# Variants of a nanobody against TsaE

The target is the tRNA threonylcarbamoyladenosine biosynthesis protein TsaE from Schleiferiaceae, possibly one domain of it.

Target sequence: MDGMIQIYSPEEYEKVAEILLTTYKHIKLWLFDGPMGAGKTTFIRALMQKAGVKDVVSSPTFALVNEYERADGEPVYHLDCYRLSGIDEAIQAGIDEIVTSGKWCLIEWPKIIEPLLWGTALLITFEKIDNHRSVLTELKTYE

Starting nanobody: QVQLQESGGGLVQPGGSLRLSCAASGTDFELLALGWYRQAPGKERELVASINFSGNTKYAESVEGRFTISRDNVKNTLYLQMNSLKPEDTAMYYCRDFILGSWGQGTQVTVSS

Predicted complex (target, then binder):
């Protein structure tokens, strides 16, 4: 529980999303770790909405990679790595090129693709507690 | 980028009370989730109390019922009211922002007869 933010409503997710976007807009890799149903996807949607992201542009693999467009035309990638079997499958899907592109990447279940990551990422760790959610934010460096 | 500055520590006798303050600047205070930590000599820093954006609070078991955390979003200030102080409450007390990870410099509380 130490250092975790307690979140009791969708409105509170929006507050967290707003301050993280302001503070960490220079960080391109955003990692979302935590159990199923802990609020990761809900938080990602709040982040994209606050960032002015449009509807899905194209996605060759709807469950693994979704591509969105920012108002300025820059891409945003939402990766859900839950069903990946290994690094080889990630590379075959082009994830290595996506995460090194310098574009904003919102990555759920990041453990299996961590060997493909390089540089500084914002790690957001979710926990589900009976009547609320807890979130921990920290910077993580890969090499 | 948030700056946190604690005040209100001091020397107090067992059973006494103190009120700590933490002034915040450099960001929108209403967006912060905040807490108080303490570190006694030779011990690890521990979470004492936390308060989220909506005023929901949590307390360490050792201080529940004696300490009260609160926030004033007009003054951009976090408070810790400490009542029924015990010698084991002697520590450096720190204010922390849970979203950005910022720490204050700390304020000393000494409970001694």
């Amino acid at each position: 529980m130490d250092g975790m933010i307690q979140i009791y409503s969708p409105e509170e997710y929006e507050k967290v999303a707003e301050i993280l976007l302001t503070t960490y807009k220079h960080i391109k890799l955003w990692l979302f770790d935590g159990p199923m149903g802990a609020g990761k996807t809900t938080f990602i949607r709040a982040l994209m909405q606050k960032a002015g992201v449009k509807d899905v542009v194209s996605s060759p693999t709807f469950a693994l990679v979704n591509e969105y467009e920012r108002a300025d035309g820059e891409p945003v990638y939402h990766l859900d790595c839950y069903r990946l079997s290994g690094i080889d499958e990630a590379i075959q899907a082009g994830i290595d090129e996506i995460v090194t592109s310098g574009k904003w990447c919102l990555i759920e279940w990041p453990k299996i693709i961590e060997p493909l990551l390089w540089g500084t990422a914002l790690l957001i760790t979710f926990e589900k507690i009976d009547n609320h959610r807890s979130v921990l934010t920290e910077l993580k460096t890969y090499e | 980028q948030v700056q946190l500055q604690e005040s209100g520590g001091g020397l107090v006798q067992p059973g006494g009370s103190l009120r700590l303050s933490c002034a915040a600047s450099g960001t929108d205070f209403e967006l912060l989730a905040l807490g108080w930590y303490r570190q006694a000599p030779g011990k690890e820093r521990e979470l004492v109390a936390s308060i989220n954006f909506s005023g929901n609070t949590k307390y360490a078991e050792s201080v529940e019922g004696r300490f009260t955390i609160s926030r004033d979003n007009v003054k951009n200030t976090l408070y810790l009211q400490m009542n029924s102080l015990k010698p084991e409450d002697t520590a450096m007390y720190y204010c922390r922002d849970f979203i950005l990870g910022s720490w204050g410099q700390g304020t000393q509380v000494t409970v001694s007869s």

Everything below, structures and outcomes alike, is computed: the binding predictions rest on a model's score for the interface, and nothing has been measured. Residues are numbered sequentially along each chain shown, not by an antibody scheme.

## 1. Asparagine 56 to arginine

This variant carries one mutation, asparagine 56 to arginine in CDR2. It scores below the starting design, which stays the current lead. In the lead, the binder's Asn56 packs against the target's Tyr8, in a loop. With arginine there, the model no longer settles on a reliable placement, so the new side chain's contacts can't be read. The lost contact alone doesn't explain the result.

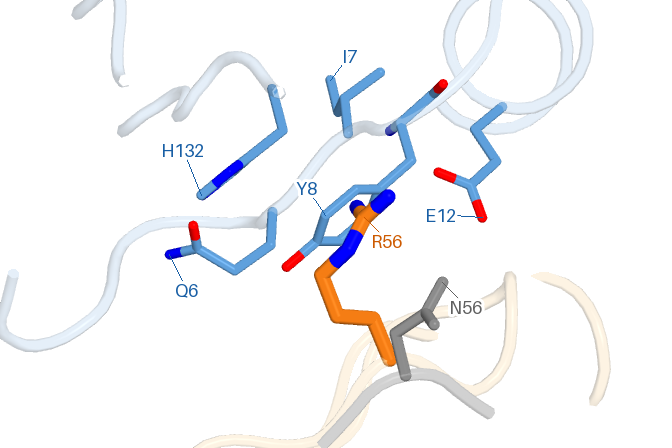
The binder's asparagine 56 (gray) changed to arginine (orange), laid onto the earlier design's pose, near the target's Gln6, Tyr8 and Glu12 (blue). Each close-up shows one of several predicted models, with close polar atoms joined by dashes; the discussion ignores those that don't recur across predictions.

## 2. Phenylalanine 98 to glycine

Here phenylalanine 98, in CDR3, becomes glycine. The variant is less likely to bind, by the model, and the current lead is unchanged. Phe98 of the binder packs on the target's Gly3 and Ile5, where a loop runs into a strand. Glycine has no side chain to fill that space, which probably accounts for the drop; the predicted complex also becomes too uncertain to interpret.

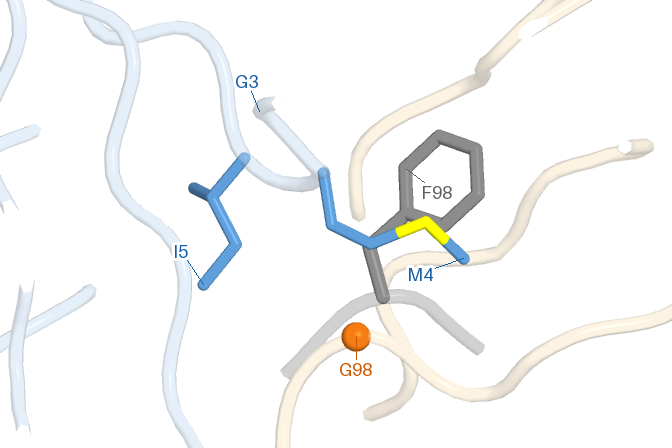
The binder's phenylalanine 98 changed to glycine, near the target's Gly3, Met4 and Ile5.

## 3. Asparagine 52 to arginine

The mutation is asparagine 52 to arginine, in CDR2. It is computed to be unfavorable, and the lead stands. In the lead, the side chain of Asn52 hydrogen-bonds to the backbone of the target's Gln6 and to Glu12, on a helix. Arginine's positive charge might seem welcome beside Glu12, yet no trustworthy pose emerges. Its much greater size may be the problem, though that is an inference.

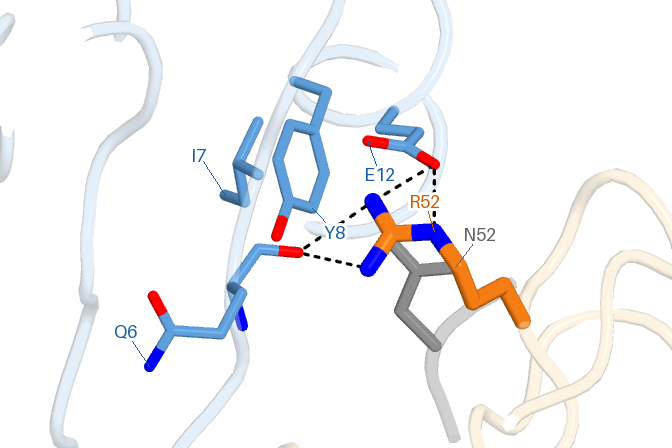
The binder's asparagine 52 changed to arginine, near the target's Gln6, Tyr8 and Glu12.

## 4. Leucine 31 to glutamate, phenylalanine 53 to valine, lysine 58 to tyrosine

Three mutations arrive together: leucine 31 to glutamate in CDR1, and phenylalanine 53 to valine and lysine 58 to tyrosine in CDR2. The variant is inferior by the score, and none of the three is kept. In the current lead, Leu31 packs on the target's Lys15 and Ile19, and Phe53 covers Ile5, Glu12, Lys15 and Val16. Lys58 merely grazes Met1 and Gln6. The variant's pose is unreliable, so its replacement contacts are unknown. Less greasy surface now faces the helix, a possible cause, but this variant can't divide the blame among the three changes.

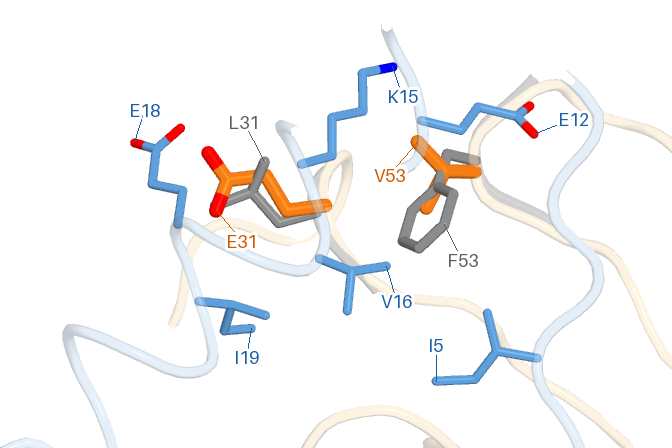
The binder's leucine 31 changed to glutamate and phenylalanine 53 to valine, laid onto the earlier design's pose, near the target's Ile5, Glu12, Lys15, Val16 and Ile19.

## 5. Serine 54 to aspartate

In CDR2, serine 54 is replaced by aspartate. The model rates the variant as less likely to bind than the current lead, which is retained. Ser54 of the binder hydrogen-bonds to the target's Glu12. Aspartate would set a second negative charge beside that glutamate, and repulsion between the two is the likely reason for the loss. The binder's placement is again too uncertain to show what aspartate does.

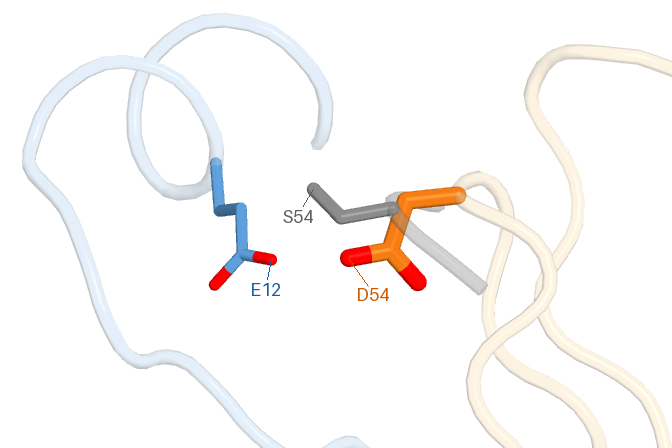
The binder's serine 54 changed to aspartate, near the target's Glu12.

## 6. Lysine 58 to glutamate

The single mutation is lysine 58 to glutamate, at the CDR2 position that only skims the target's Met1 and Gln6. It is computed to be favorable, and the variant becomes the current lead, so Glu58 is carried forward. The new side chain hydrogen-bonds to the target's Tyr8, a specific polar contact that lysine did not make, and this probably helps. Elsewhere the picture is mixed. The backbone of the binder's Ile99 gains a hydrogen bond to Tyr24, while Leu31 loses its contact with Lys15, Phe53 its contact with Ile5, and Ile99 its packing on Leu20.

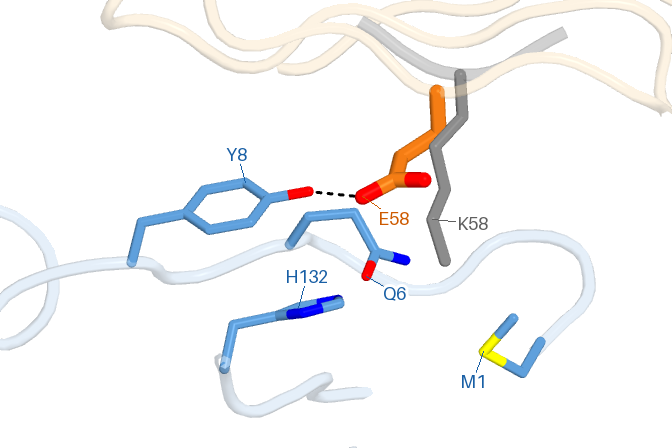
The binder's lysine 58 changed to glutamate, near the target's Met1, Gln6 and Tyr8.

## 7. Alanine 33 to isoleucine

Alanine 33, in CDR1, is changed to isoleucine. The variant scores below the current lead and is set aside. Both side chains pack on the target's Ile5, and the larger one might be expected to do so better. Ile99 also regains its contact with the target's Leu20. Against this, the binder's Asn52 loses its hydrogen bond to the backbone of Gln6. The added bulk may disturb that neighboring contact, although the link is only an inference.

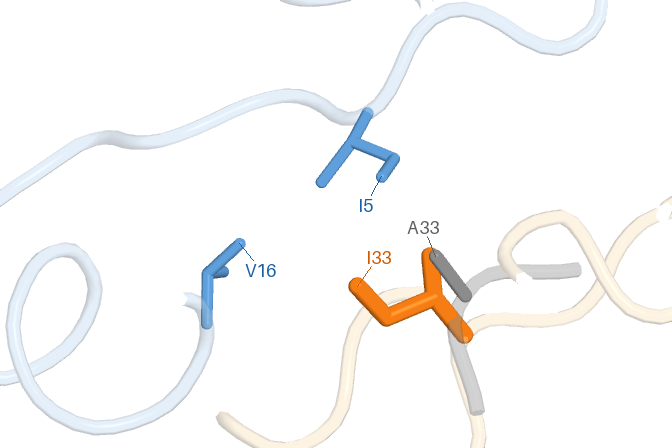
The binder's alanine 33 changed to isoleucine, near the target's Ile5 and Val16.

## 8. Asparagine 56 to arginine, with glutamate 58 present

Asparagine 56 to arginine returns, this time on the lead that contains Glu58. The variant is far less likely to bind, by the model, so asparagine stays. In this lead, Asn56 packs on the target's Tyr8 and also hydrogen-bonds to Glu12, so there is more to lose than before. Arginine could in principle pair with Glu12, but no dependable pose shows it doing so. The contacts leave the size of the drop unexplained.

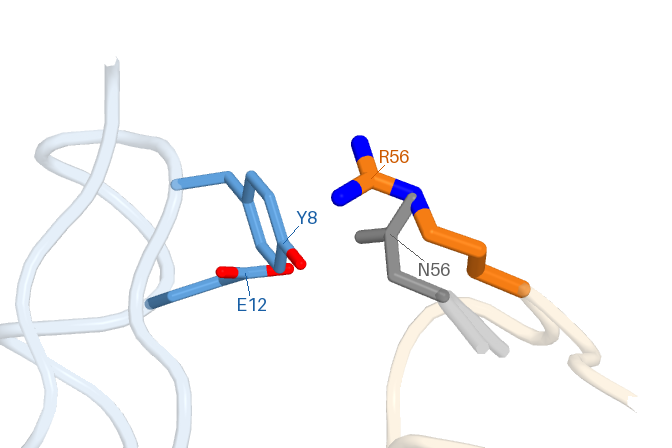
The binder's asparagine 56 changed to arginine, near the target's Tyr8 and Glu12.

## 9. Glutamate 58 to tyrosine

The mutation now is glutamate 58 to tyrosine. It is strongly unfavorable by computation, and Glu58 remains in the lead. What is given up is the binder's hydrogen bond to the target's Tyr8. The variant's pose can't be trusted to show what takes its place. Tyrosine is polar at its tip, but its broad ring may be too bulky for a spot where both lysine and glutamate can be modelled with confidence.

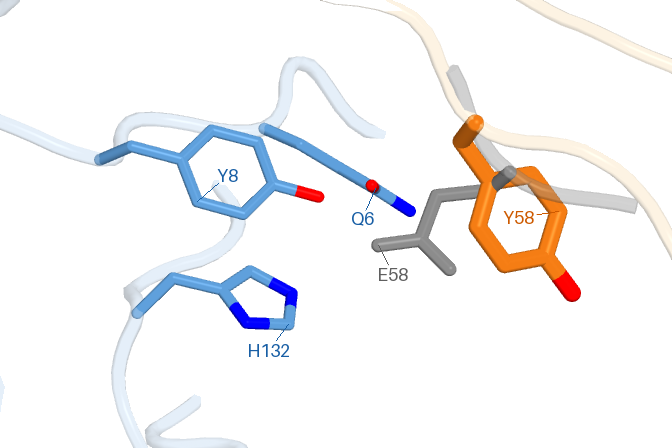
The binder's glutamate 58 changed to tyrosine, near the target's Gln6 and Tyr8.

## 10. Alanine 33 to isoleucine, asparagine 56 to arginine, leucine 100 to threonine

This variant combines alanine 33 to isoleucine, asparagine 56 to arginine and leucine 100 to threonine, the last in CDR3. It scores far above the current lead and replaces it, carrying all three mutations forward. Arg56 keeps its packing on the target's Tyr8, forms a salt bridge with Glu12 and hydrogen-bonds to the backbone of Gln6. Ile33 still packs on Ile5. Thr100, by contrast, only brushes Thr23 and Tyr24, where Leu100 packed on them.

There are losses too: Asn52 gives up its bond to the Gln6 backbone, Ser54 its bond to Glu12, and Ile99 its contact with Ile5, though Ile99 regains Leu20. Arginine's charge suits Glu12, yet the first two mutations each scored lower alone on this same lead, and the third was never tried alone. The gain therefore belongs to the combination.

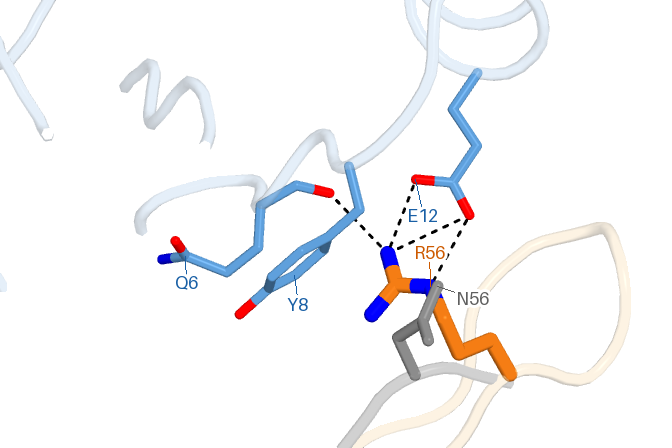
The binder's asparagine 56 changed to arginine, near the target's Gln6, Tyr8 and Glu12.

## 11. Phenylalanine 53 to isoleucine

Phenylalanine 53, in CDR2, becomes isoleucine. The variant is superior by the score and becomes the current lead, with Ile53 retained. The smaller side chain still packs on the target's Glu12 and Lys15 but gives up Val16 and Ile19. Meanwhile, the binder's Asn52 recovers its hydrogen bond to the Gln6 backbone, and Ser54 both packs on and hydrogen-bonds to Glu12. Arg56 loses its salt bridge with Glu12 and its bond to the Gln6 backbone. Isoleucine's smaller size may give the polar neighbors room to engage.

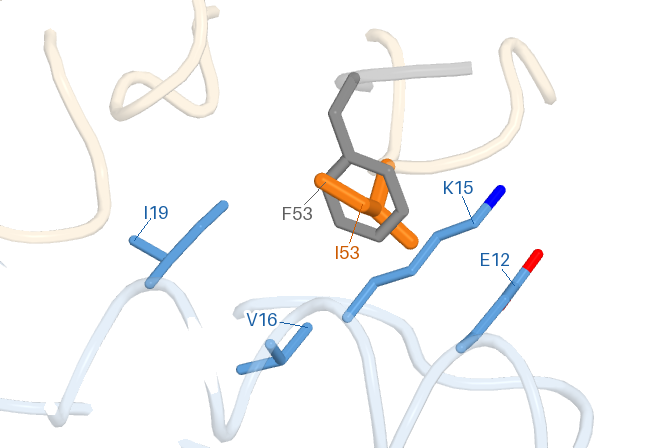
The binder's phenylalanine 53 changed to isoleucine, near the target's Glu12, Lys15, Val16 and Ile19.

## 12. Isoleucine 99 to asparagine

In CDR3, isoleucine 99 is swapped for asparagine. The variant falls far below the current lead, which keeps its isoleucine. The binder's Ile99 packs on the target's Ile19, Leu20 and Thr23, while its backbone hydrogen-bonds to Tyr24 and Thr137. Putting a polar side chain into this largely greasy setting is a likely cause of the loss. The model can't place the variant well enough to say whether the backbone bonds survive.

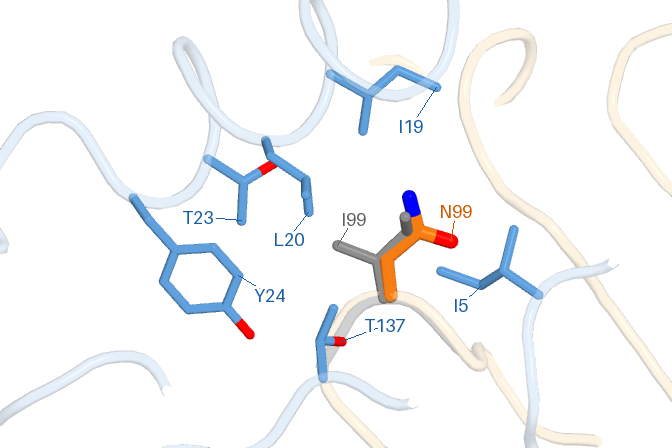
The binder's isoleucine 99 changed to asparagine, laid onto the earlier design's pose, near the target's Ile19, Leu20, Thr23, Tyr24 and Thr137.

## 13. Leucine 31 to tyrosine

The mutation is leucine 31 to tyrosine, in CDR1. It is computed to be unfavorable, and the lead is unchanged. On paper little is lost: tyrosine packs on the target's Ile19 and Thr22 just as leucine does. The binder's Tyr37 even gains a hydrogen bond to Asp2, and Ile53 a contact with Ile19. These contacts don't explain the lower score.

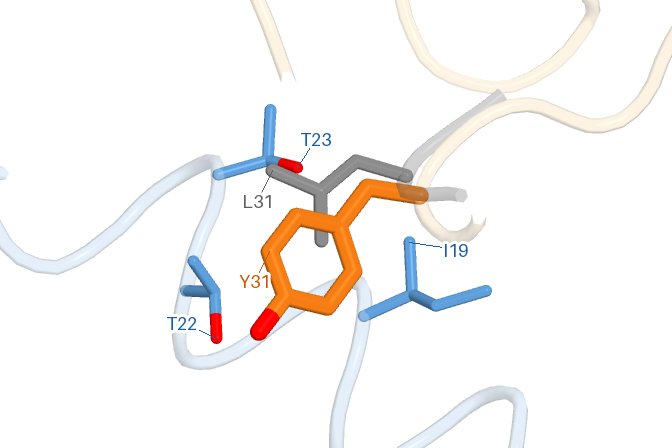
The binder's leucine 31 changed to tyrosine, near the target's Ile19, Thr22 and Thr23.

## 14. Serine 54 to valine

Serine 54 is mutated to valine. By the score, this variant is inferior to the current lead, and serine stays. Valine still packs on the target's Glu12 but can't hydrogen-bond to it through its side chain, a plausible reason for the drop. Asn52 also loses its hydrogen bonds to Glu12 and to the Gln6 backbone. Several gains fail to make up for this: Arg56 regains its salt bridge with Glu12, Tyr37 bonds to Asp2, and Ile53 touches Ile19.

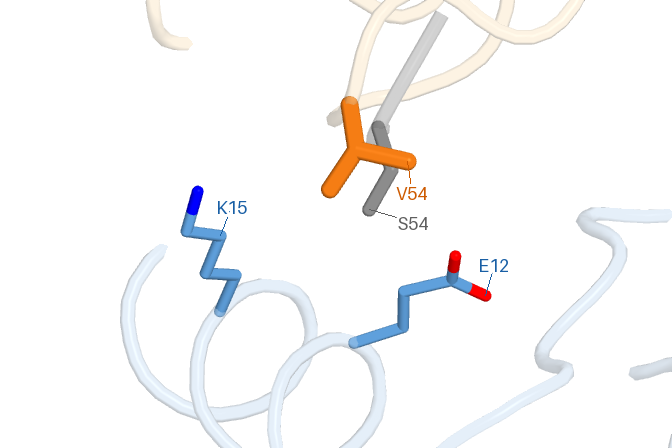
The binder's serine 54 changed to valine, near the target's Glu12 and Lys15.

## 15. Isoleucine 53 to asparagine

Isoleucine 53 is exchanged for asparagine. The model makes this variant much less likely to bind, and Ile53 is kept. In the lead, that side chain packs on the target's Glu12 and Lys15, presumably against the carbon-rich parts of both. Asparagine is polar and offers less greasy surface, which probably costs the packing, though the uncertain pose hides its actual contacts.

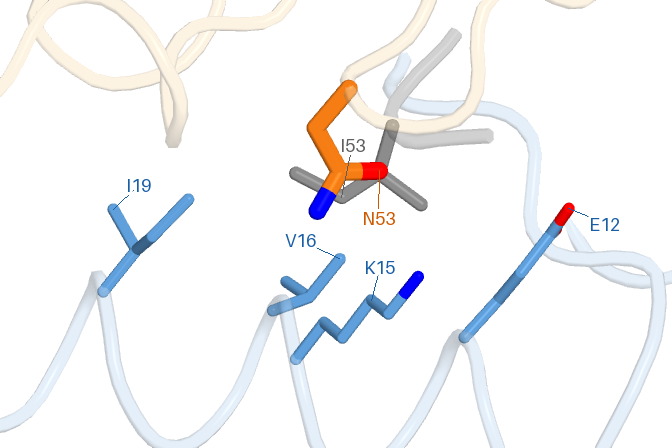
The binder's isoleucine 53 changed to asparagine, laid onto the earlier design's pose, near the target's Glu12, Lys15, Val16 and Ile19.

## 16. Threonine 100 to phenylalanine

Threonine 100, in CDR3, gives way to phenylalanine. The variant scores far below the current lead and is not adopted. The ring does pack on the target's Thr23, where threonine only grazes Thr23 and Tyr24, and Ile53 gains a contact with Ile19. But the binder's Leu31 loses its packing on both Ile19 and Thr22. The large ring may crowd Leu31 off the helix.

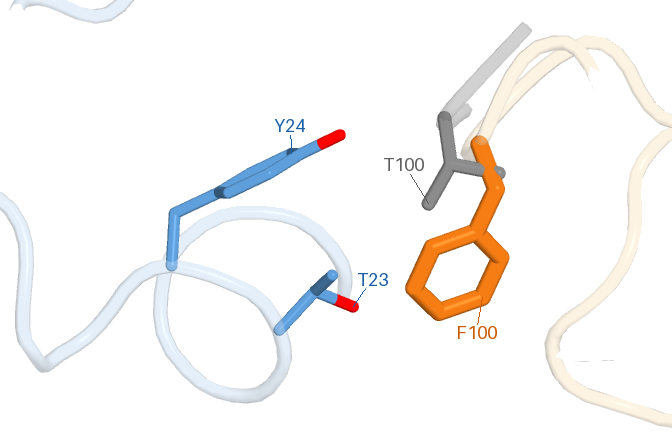
The binder's threonine 100 changed to phenylalanine, near the target's Thr23 and Tyr24.

## The final design

The best design is the variant from section 11. It differs from the start by isoleucine 33, isoleucine 53, arginine 56, glutamate 58 and threonine 100, and it scores far above the starting design, with a confidently predicted interface.

Final nanobody: QVQLQESGGGLVQPGGSLRLSCAASGTDFELLILGWYRQAPGKERELVASINISGRTEYAESVEGRFTISRDNVKNTLYLQMNSLKPEDTAMYYCRDFITGSWGQGTQVTVSS

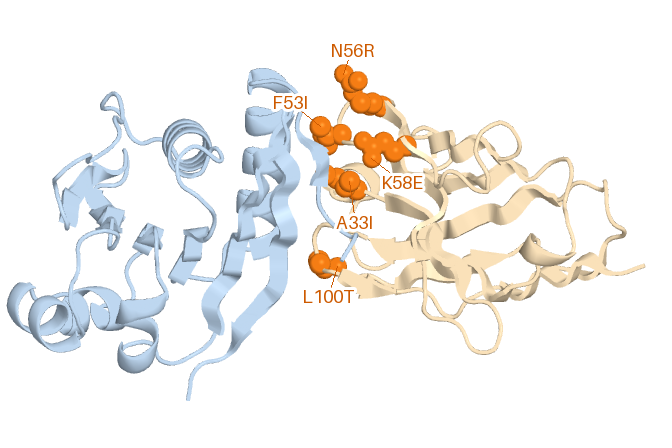
The whole final complex, with the target in pale blue, the binder in pale orange and the side chains that differ from the start as orange spheres.

## What this target wants from a binder

The predictions favor a greasy CDR3 anchor and a CDR2 that mixes modest packing with precise polar contacts. Isoleucine suits position 99, facing Ile19, Leu20 and Thr23 of the target; asparagine there is strongly disfavored. Position 98 wants phenylalanine's bulk against the loop at Gly3, not glycine. At position 31, leucine beats tyrosine, while glutamate was seen only in a poorly scoring group.

Around the target's Glu12, small polar side chains do best. Asparagine is preferred to arginine at position 52, and serine to either aspartate or valine at position 54. Position 53 favors isoleucine over phenylalanine and, by a wide margin, over asparagine; valine was tried only in company. Position 58 favors glutamate, which reaches Tyr8, over lysine, and tyrosine is best avoided.

Other lessons depend on context. Arginine 56 and isoleucine 33 each score worse alone but belong to the trio that brings a large predicted gain. Threonine 100 came with them, so its own worth is unknown, although phenylalanine in its place is clearly disfavored. The predictions thus favor retesting a failed mutation when its neighbors change, and checking whether a new contact costs an older one nearby.